Designing a small helical binder for CGI-121

The site on CGI-121, a kinase-binding protein from Methanosarcinaceae, mixes hydrophobic side chains with acidic and basic ones. A binder must cover the greasy patches without stranding the charges beside them, since burying a charge without a partner is costly.

The target sequence: MHVEFIGGRIFIEDLKPFLRTIADISKTNNCTIQALNADKVAGEKHLQFAVVKACRAFVQERNAAKDIGIEIMRYASGKRQIEEAFSMGVRQGQNNIVFIVRGEACSVSSCMDILKQMLVSADVIKYLPSKRDEIIIQFGITADEITVVGEQMIQELVIERVALVDVLK

The starting 71-residue binder: SNEDKKIFAEQYKKLAEVKNSGLPEIEKLEKQREIYLEGAKKVKDEPELAVYHNLRAKFLKIVIEKEKEKQ

Predicted structure:
Amino acid sequence: MHVEFIGGRIFIEDLKPFLRTIADISKTNNCTIQALNADKVAGEKHLQFAVVKACRAFVQERNAAKDIGIEIMRYASGKRQIEEAFSMGVRQGQNNIVFIVRGEACSVSSCMDILKQMLVSADVIKYLPSKRDEIIIQFGITADEITVVGEQMIQELVIERVALVDVLK
Amino acid sequence: SNEDKKIFAEQYKKLAEVKNSGLPEIEKLEKQREIYLEGAKKVKDEPELAVYHNLRAKFLKIVIEKEKEKQ
Repeated sequence: MHVEFIGGRIFIEDLKPFLRTIADISKTNNCTIQALNADKVAGEKHLQFAVVKACRAFVQERNAAKDIGIEIMRYASGKRQIEEAFSMGVRQGQNNIVFIVRGEACSVSSCMDILKQMLVSADVIKYLPSKRDEIIIQFGITADEITVVGEQMIQELVIERVALVDVLK
Repeated sequence: SNEDKKIFAEQYKKLAEVKNSGLPEIEKLEKQREIYLEGAKKVKDEPELAVYHNLRAKFLKIVIEKEKEKQ
């Protein structure tokens, strides 16, 4: 199984038709595609760690979601409940978006080519200080934590929250 | 997993004992760091939880360094 990330900007006129389009691409090309709000993404390591956690949950048959894309979003969001994980989803209007694409290498390549056509290219995955406020709210990171460990550790604090999703009930 | 939850519960108890001790602050922080490093070795069902434990140890190293600079 291969996993790739692709980020960019997209205007979503209507959310439901958009999600159906993604589902159709996923089905036609035999891959998993999960869309996330990149304004809440703290870098590639954040996404990589969420994917590893979701895959392990499936291998151990303790996944909360039946769909691996939703399970990845659950860990990436730092939320235990699927309903709360949709806080990490895209919205109608202008989005900084990342697609997580998972499947066999050729399927992933095909999906990536299609998804690239939908996006205005931009490096939206990396952590930037402009994302700080949305990230600390999403993951419940406190001002005291940041004062103690420093602003440079916010990405690690996010990874910590992802690690604890199934532990914190 | 239930086994990893038991590890976290034991760890929390040890951390509370250190926090309530009469030890100097730096020594408390160093003992807390050791507890997390030991926890990294104990997790079984989710090896990724070692990432959490190692991050806590890293954060405590930063705190220890800052506390030593105050002296």

Every structure and outcome here is computed by a predictive model, and none is measured. Substitutions are always in the binder, and each variant is built on and compared with the template, the best design so far.

1. Is E48D predicted to make a better binder than the starting design? No, it is about equal, and the template stays. The shorter acid gives up packing against target V52 and R56, but keeps its salt bridge to R56 and takes over binder E46's bridge to target K53. The losses and gains may cancel.

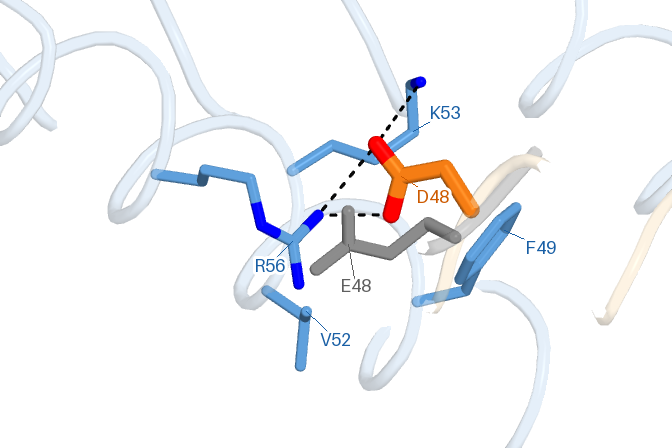
E48D beside target F49, V52, K53 and R56, with the old side chain gray, the new one orange and target residues blue. Throughout, dashed lines are the polar contacts of just the one model drawn; a bond that most other predictions lack is treated as absent in the text.

2. Would V63Q be expected to bind less well than the template? No, it binds better in the model and becomes the template. Near the end of the binder's third helix, valine only grazes target V148. Glutamine reaches farther and rests against it, probably adding contact while its amide tolerates the surrounding water.

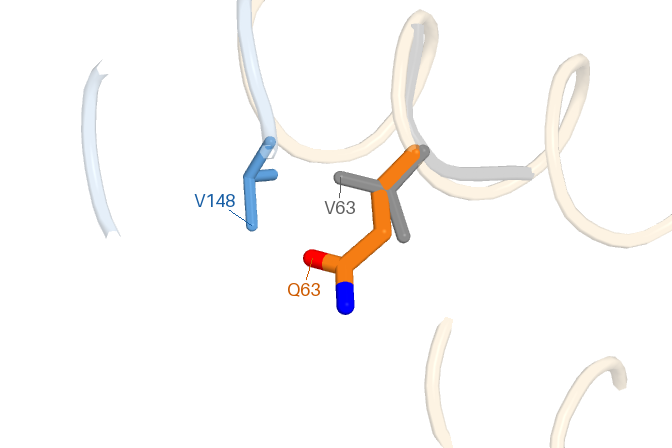
V63Q beside target V148.

3. Is it true that E46K costs the binder some predicted binding? Yes, binding is lost. This loop glutamate forms a salt bridge with target R62, though it also lies near the acidic target D166. Lysine forfeits the bridge and only brushes target R56. A positive charge near these arginines may be a poor match.

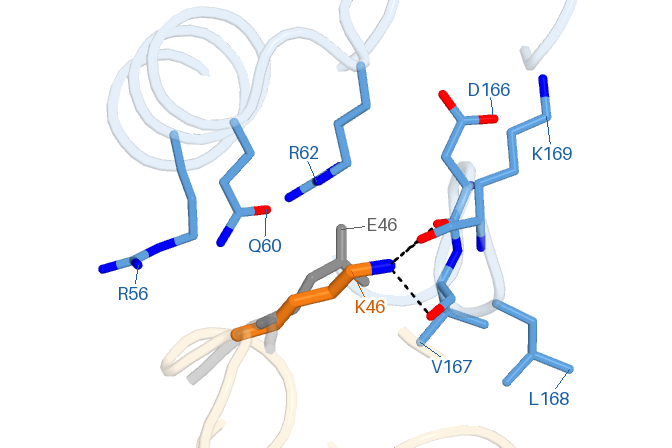
E46K with target R56, Q60, R62 and D166.

4. Does I62Y improve on the template in the model? No, it is far worse, and the binder can no longer be placed reliably. Isoleucine in the third helix sits against target V149 and M153. A large ring tipped with a hydroxyl plausibly overfills that hydrophobic spot.

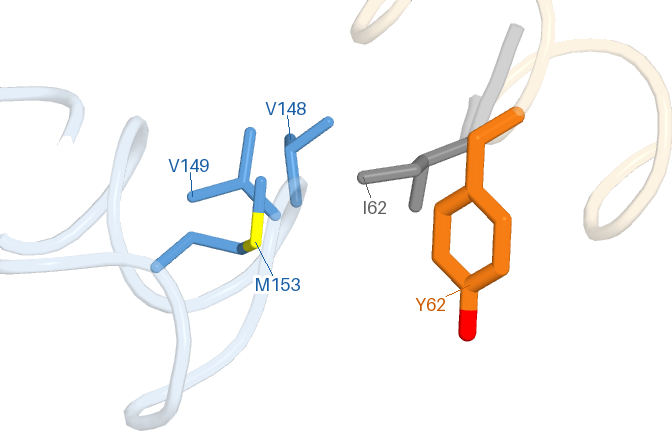
I62Y with target V148, V149 and M153.

5. Would Y52V weaken predicted binding? Yes, it binds less well and is not kept. Tyrosine, early in the third helix, lies against target E160 and L164, whereas valine touches A163 and L164. Binder D45 also loses a backbone hydrogen bond to target Q60, and binder E48 leaves target V52, so the cost may lie in a wider shift.

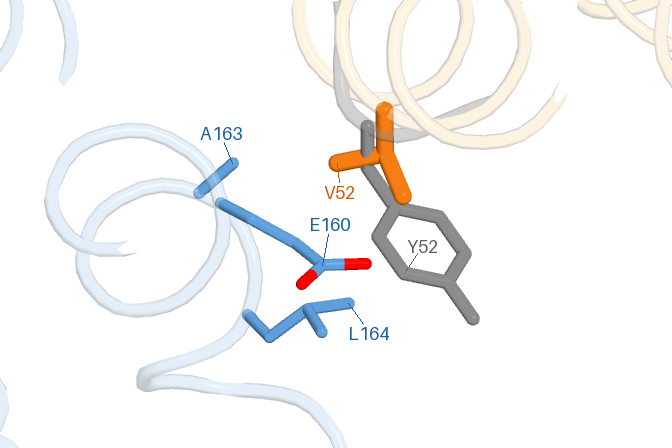
Y52V with target E160, A163 and L164.

6. Does E48D+A50V give up any predicted binding? No, it gains, and the pair joins V63Q in the template. The contacts do not explain why. Binder D48 touches only target K53, position 50 has no lasting target contact before or after, and the links from binder D45 and E46 to target Q60 and R62 disappear. E48D alone was neutral on an earlier template, but A50V is never tested alone, so the credit stays with the pair.

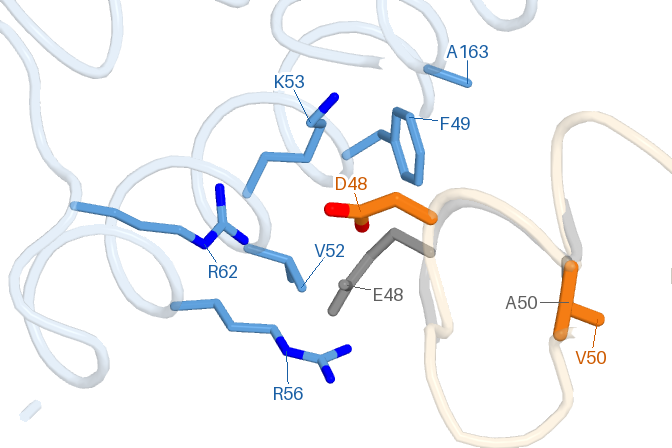
E48D+A50V with target F49, V52, K53, R56, R62 and A163.

7. Is Y52L+F59L a better binder by prediction? No, it is far worse, with no dependable binding arrangement. In the template, binder Y52 covers target E160 and L164, while binder F59 spans target V149, M153, E156, L157 and E160. Leucines may leave these surfaces underfilled, though the two substitutions cannot be judged separately.

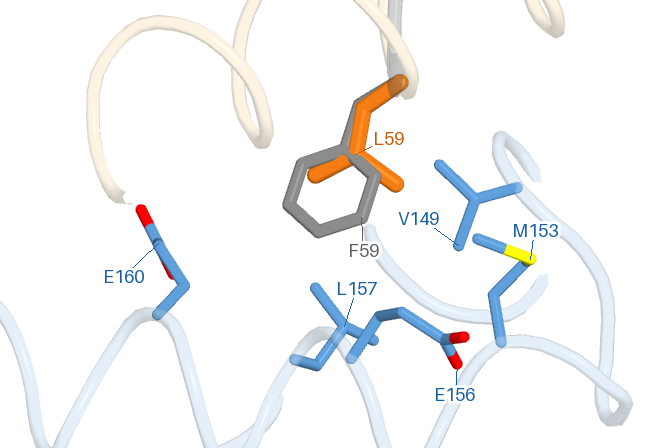
F59L overlaid on the template's pose, with target V149, M153, E156, L157 and E160.

8. Would P47A+R56Y be expected to bind less well? Yes, far less well, and its position on the target becomes uncertain. Binder P47 starts the third helix and rests on target R56, while the binder's own R56 forms a salt bridge with target E160. Tyrosine cannot supply that charge, and alanine lacks proline's rigid ring. Either change could be responsible.

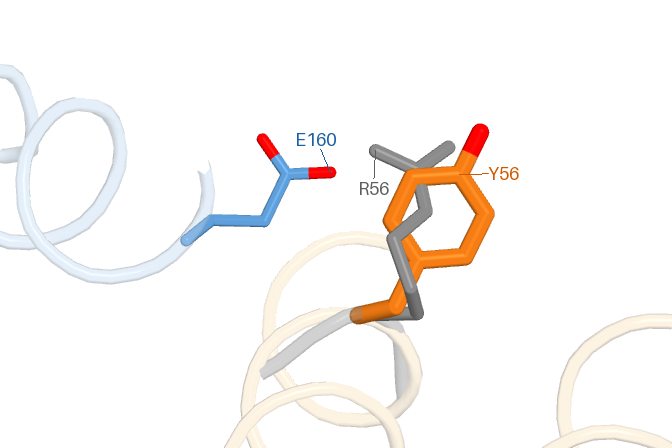
Binder R56Y overlaid on the template's pose, with target E160.

9. Is it true that D48Q costs predicted binding? Yes, binding is lost. Glutamine keeps the contact with target K53 and adds target F49. Binder K5 gains a hydrogen bond to the backbone of target K169, and binder E46 a salt bridge with target R56. These additions do not account for the loss, which may reflect removing a negative charge near target K53 and R56.

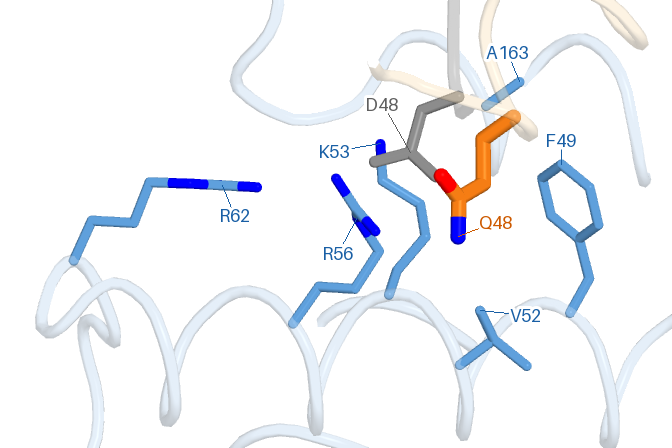
D48Q with target F49, V52, K53, R56, R62 and A163.

10. Does F59W come out ahead of the template in the model? No, it falls far behind, and no convincing complex forms. Phenylalanine fits among target V149, M153 and L157 and the flanking E156 and E160. Tryptophan is also aromatic, but its larger double ring probably does not fit there.

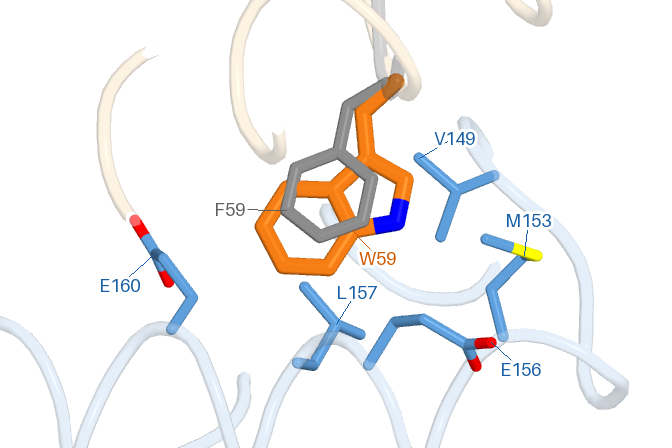
F59W overlaid on the template's pose, with target V149, M153, E156, L157 and E160.

11. Would K66R lower predicted binding? No, it binds about as well, and the template stays. At the far end of the third helix, lysine donates hydrogen bonds to the backbone of target T147 and V148 and leans on V148. Arginine, another long, positive donor, does the same.

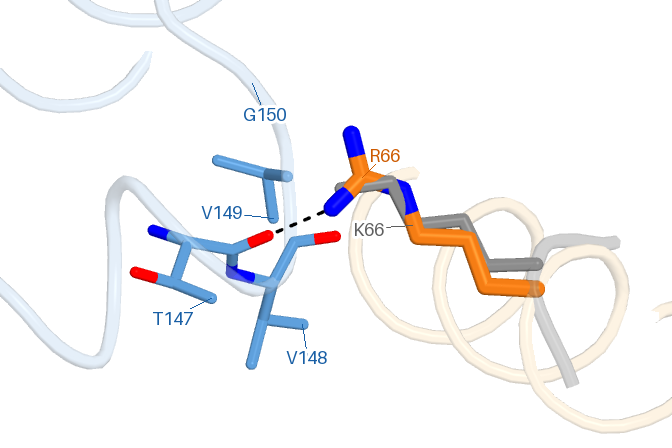
K66R with target T147, V148, V149 and G150.

12. Does Y52F+L55I cost the binder anything in the prediction? Yes, a great deal, although both positions keep their partners: target E160 and L164 for position 52, and target E156, I159 and E160 for position 55. Binder F59 slips off target E160, and binder R56 comes near the like-charged target R161. The missing hydroxyl or isoleucine's branching close to the backbone might shift the helix, but neither is isolated.

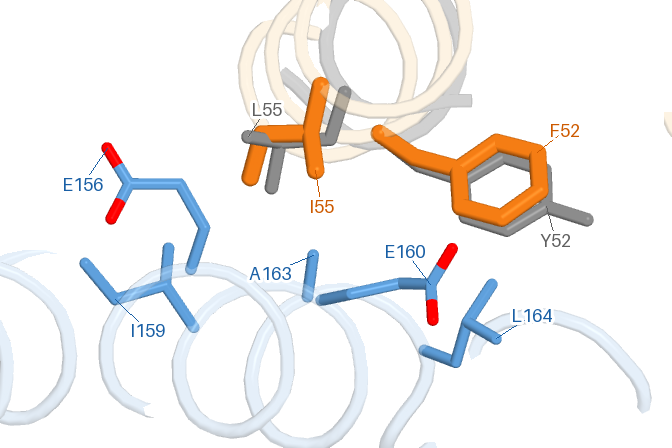
Y52F+L55I with target E156, I159, E160, A163 and L164.

13. Is I62V modelled as the better binder? No, it is about equal and is not carried forward. Valine is one carbon smaller and still reaches target V149 and M153. Taken with I62Y, this suggests the spot accepts slight trimming more readily than added bulk.

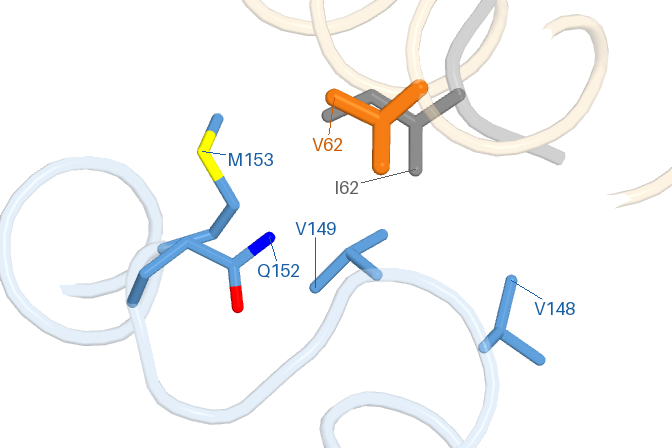
I62V with target V148, V149, Q152 and M153.

14. Would L55K be expected to bind less well? Yes, far less well, and the model finds no reliable placement. Leucine, midway along the third helix, nestles against target I159 between E156 and E160. Those acids might seem to invite lysine, but the position probably needs a hydrophobic side chain more than a countercharge.

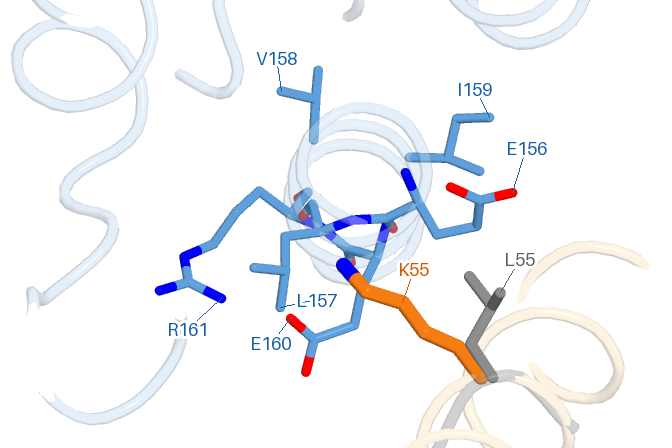
L55K overlaid on the template's pose, with target E156, L157, I159 and E160.

15. Does Y52V cost predicted binding on the current template? No, it gains and is carried forward. As in variant 5, valine trades target E160 for A163 and keeps L164, and here binder F59 also leaves E160. The template now carries E48D+A50V and already lacks the D45 hydrogen bond and the contact with target V52 that were lost then. Valine may therefore suit this hydrophobic patch only with the right neighbors.

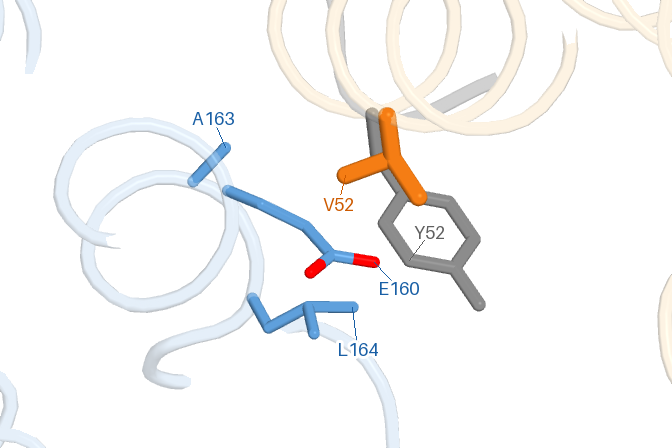
Y52V with target E160, A163 and L164.

16. Is K5E predicted to improve the binder? No, it is far worse. In this template, K5 on the binder's first helix hydrogen-bonds to the backbone of K169, the last residue of the target chain. Glutamate makes no lasting contact. It cannot donate that hydrogen bond, and the chain's terminal carboxylate may repel it.

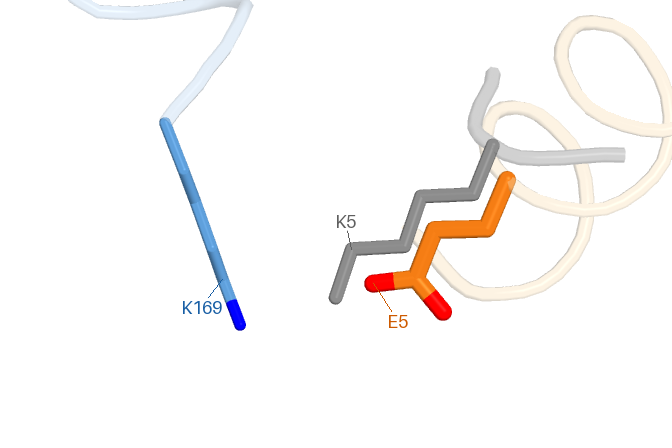
K5E beside target K169.

17. Would K66R bind less well in the model now that the template includes Y52V? No, about as well, and lysine stays. Arginine keeps the hydrogen bonds to the backbone of target T147 and V148 but no longer leans on V148, while binder K5 picks up contact with target L168. The hydrogen bonds seem to be what matters at position 66.

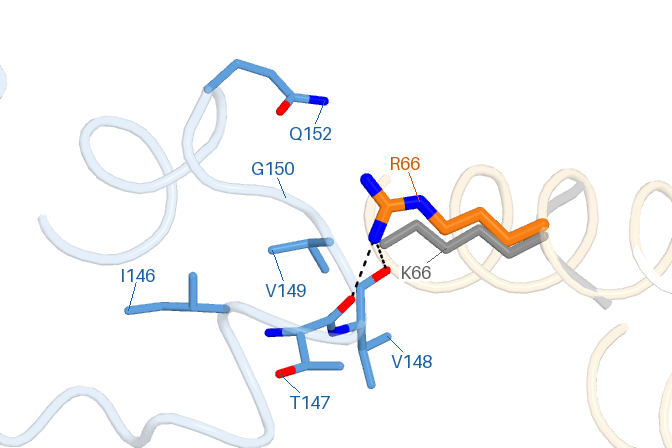
K66R with target I146, T147, V148, V149, G150 and Q152.

18. Is it true that K5E+K66R costs predicted binding? Yes, binding is lost. Binder position 5 again lets go of target K169, and binder R66 bonds to the backbone of target V148 but not T147. The single variants point to K5E as the likely cause, though the contacts do not show why the pair suffers less than K5E alone.

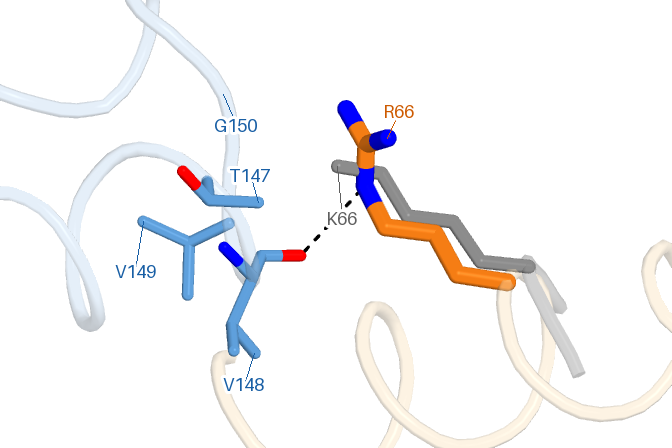
K66R with target T147, V148, V149 and G150.

19. Is E30Q a better binder by prediction? No, it is about equal, and the template stays. Neither side chain keeps contact with the target from this position on the second helix, so removing the charge probably changes little at the interface.

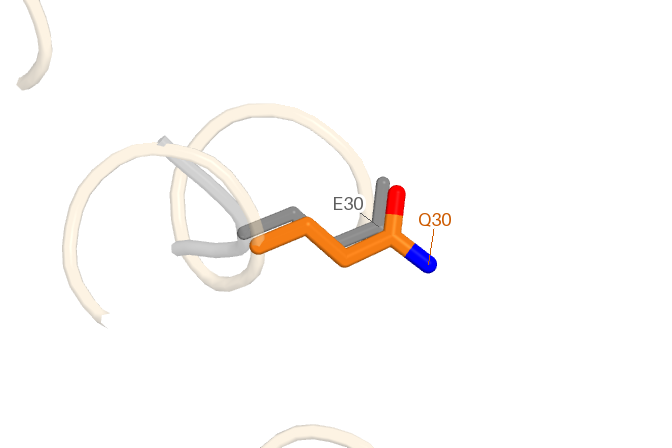
E30Q, with no target residue near enough to draw.

The best design carries E48D+A50V+Y52V+V63Q. It is predicted to bind far better than the starting design, and its interface is modelled with confidence.

Its sequence: SNEDKKIFAEQYKKLAEVKNSGLPEIEKLEKQREIYLEGAKKVKDEPDLVVVHNLRAKFLKIQIEKEKEKQ

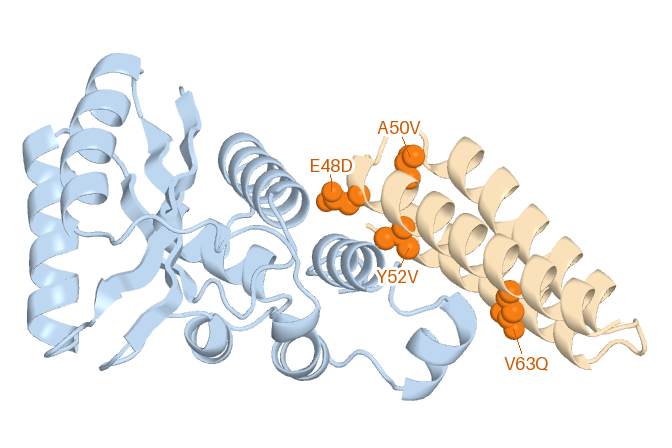
The final complex, with the target pale blue, the binder pale orange and the side chains that differ from the start as orange spheres.

The predictions favor a binder whose third helix lays closely fitted hydrophobic side chains along the target. Binder L55 covers target I159, binder F59 lies among target V149, M153 and L157, and isoleucine or valine at 62 meets target V149 and M153. Valine at 52 suits target A163 and L164, but is favored only with E48D+A50V present. Binder F8, L49 and V51 add contacts with target V167, L168 and F49, though none is varied here.

Around that core, the predictions favor an acid at binder position 48 facing target K53 and R56, glutamine at 63 against target V148, lysine at 5 for the backbone of target K169, and lysine or arginine at 66 for the backbone of target T147 and V148. Binder P47 and R56, the latter paired with target E160, are best left in place, since replacing them together is predicted to be very costly. The predictions argue against larger rings at 59 or 62, lysine at 55, reversing the charge at 5 or 46, and trading the acid at 48 for glutamine.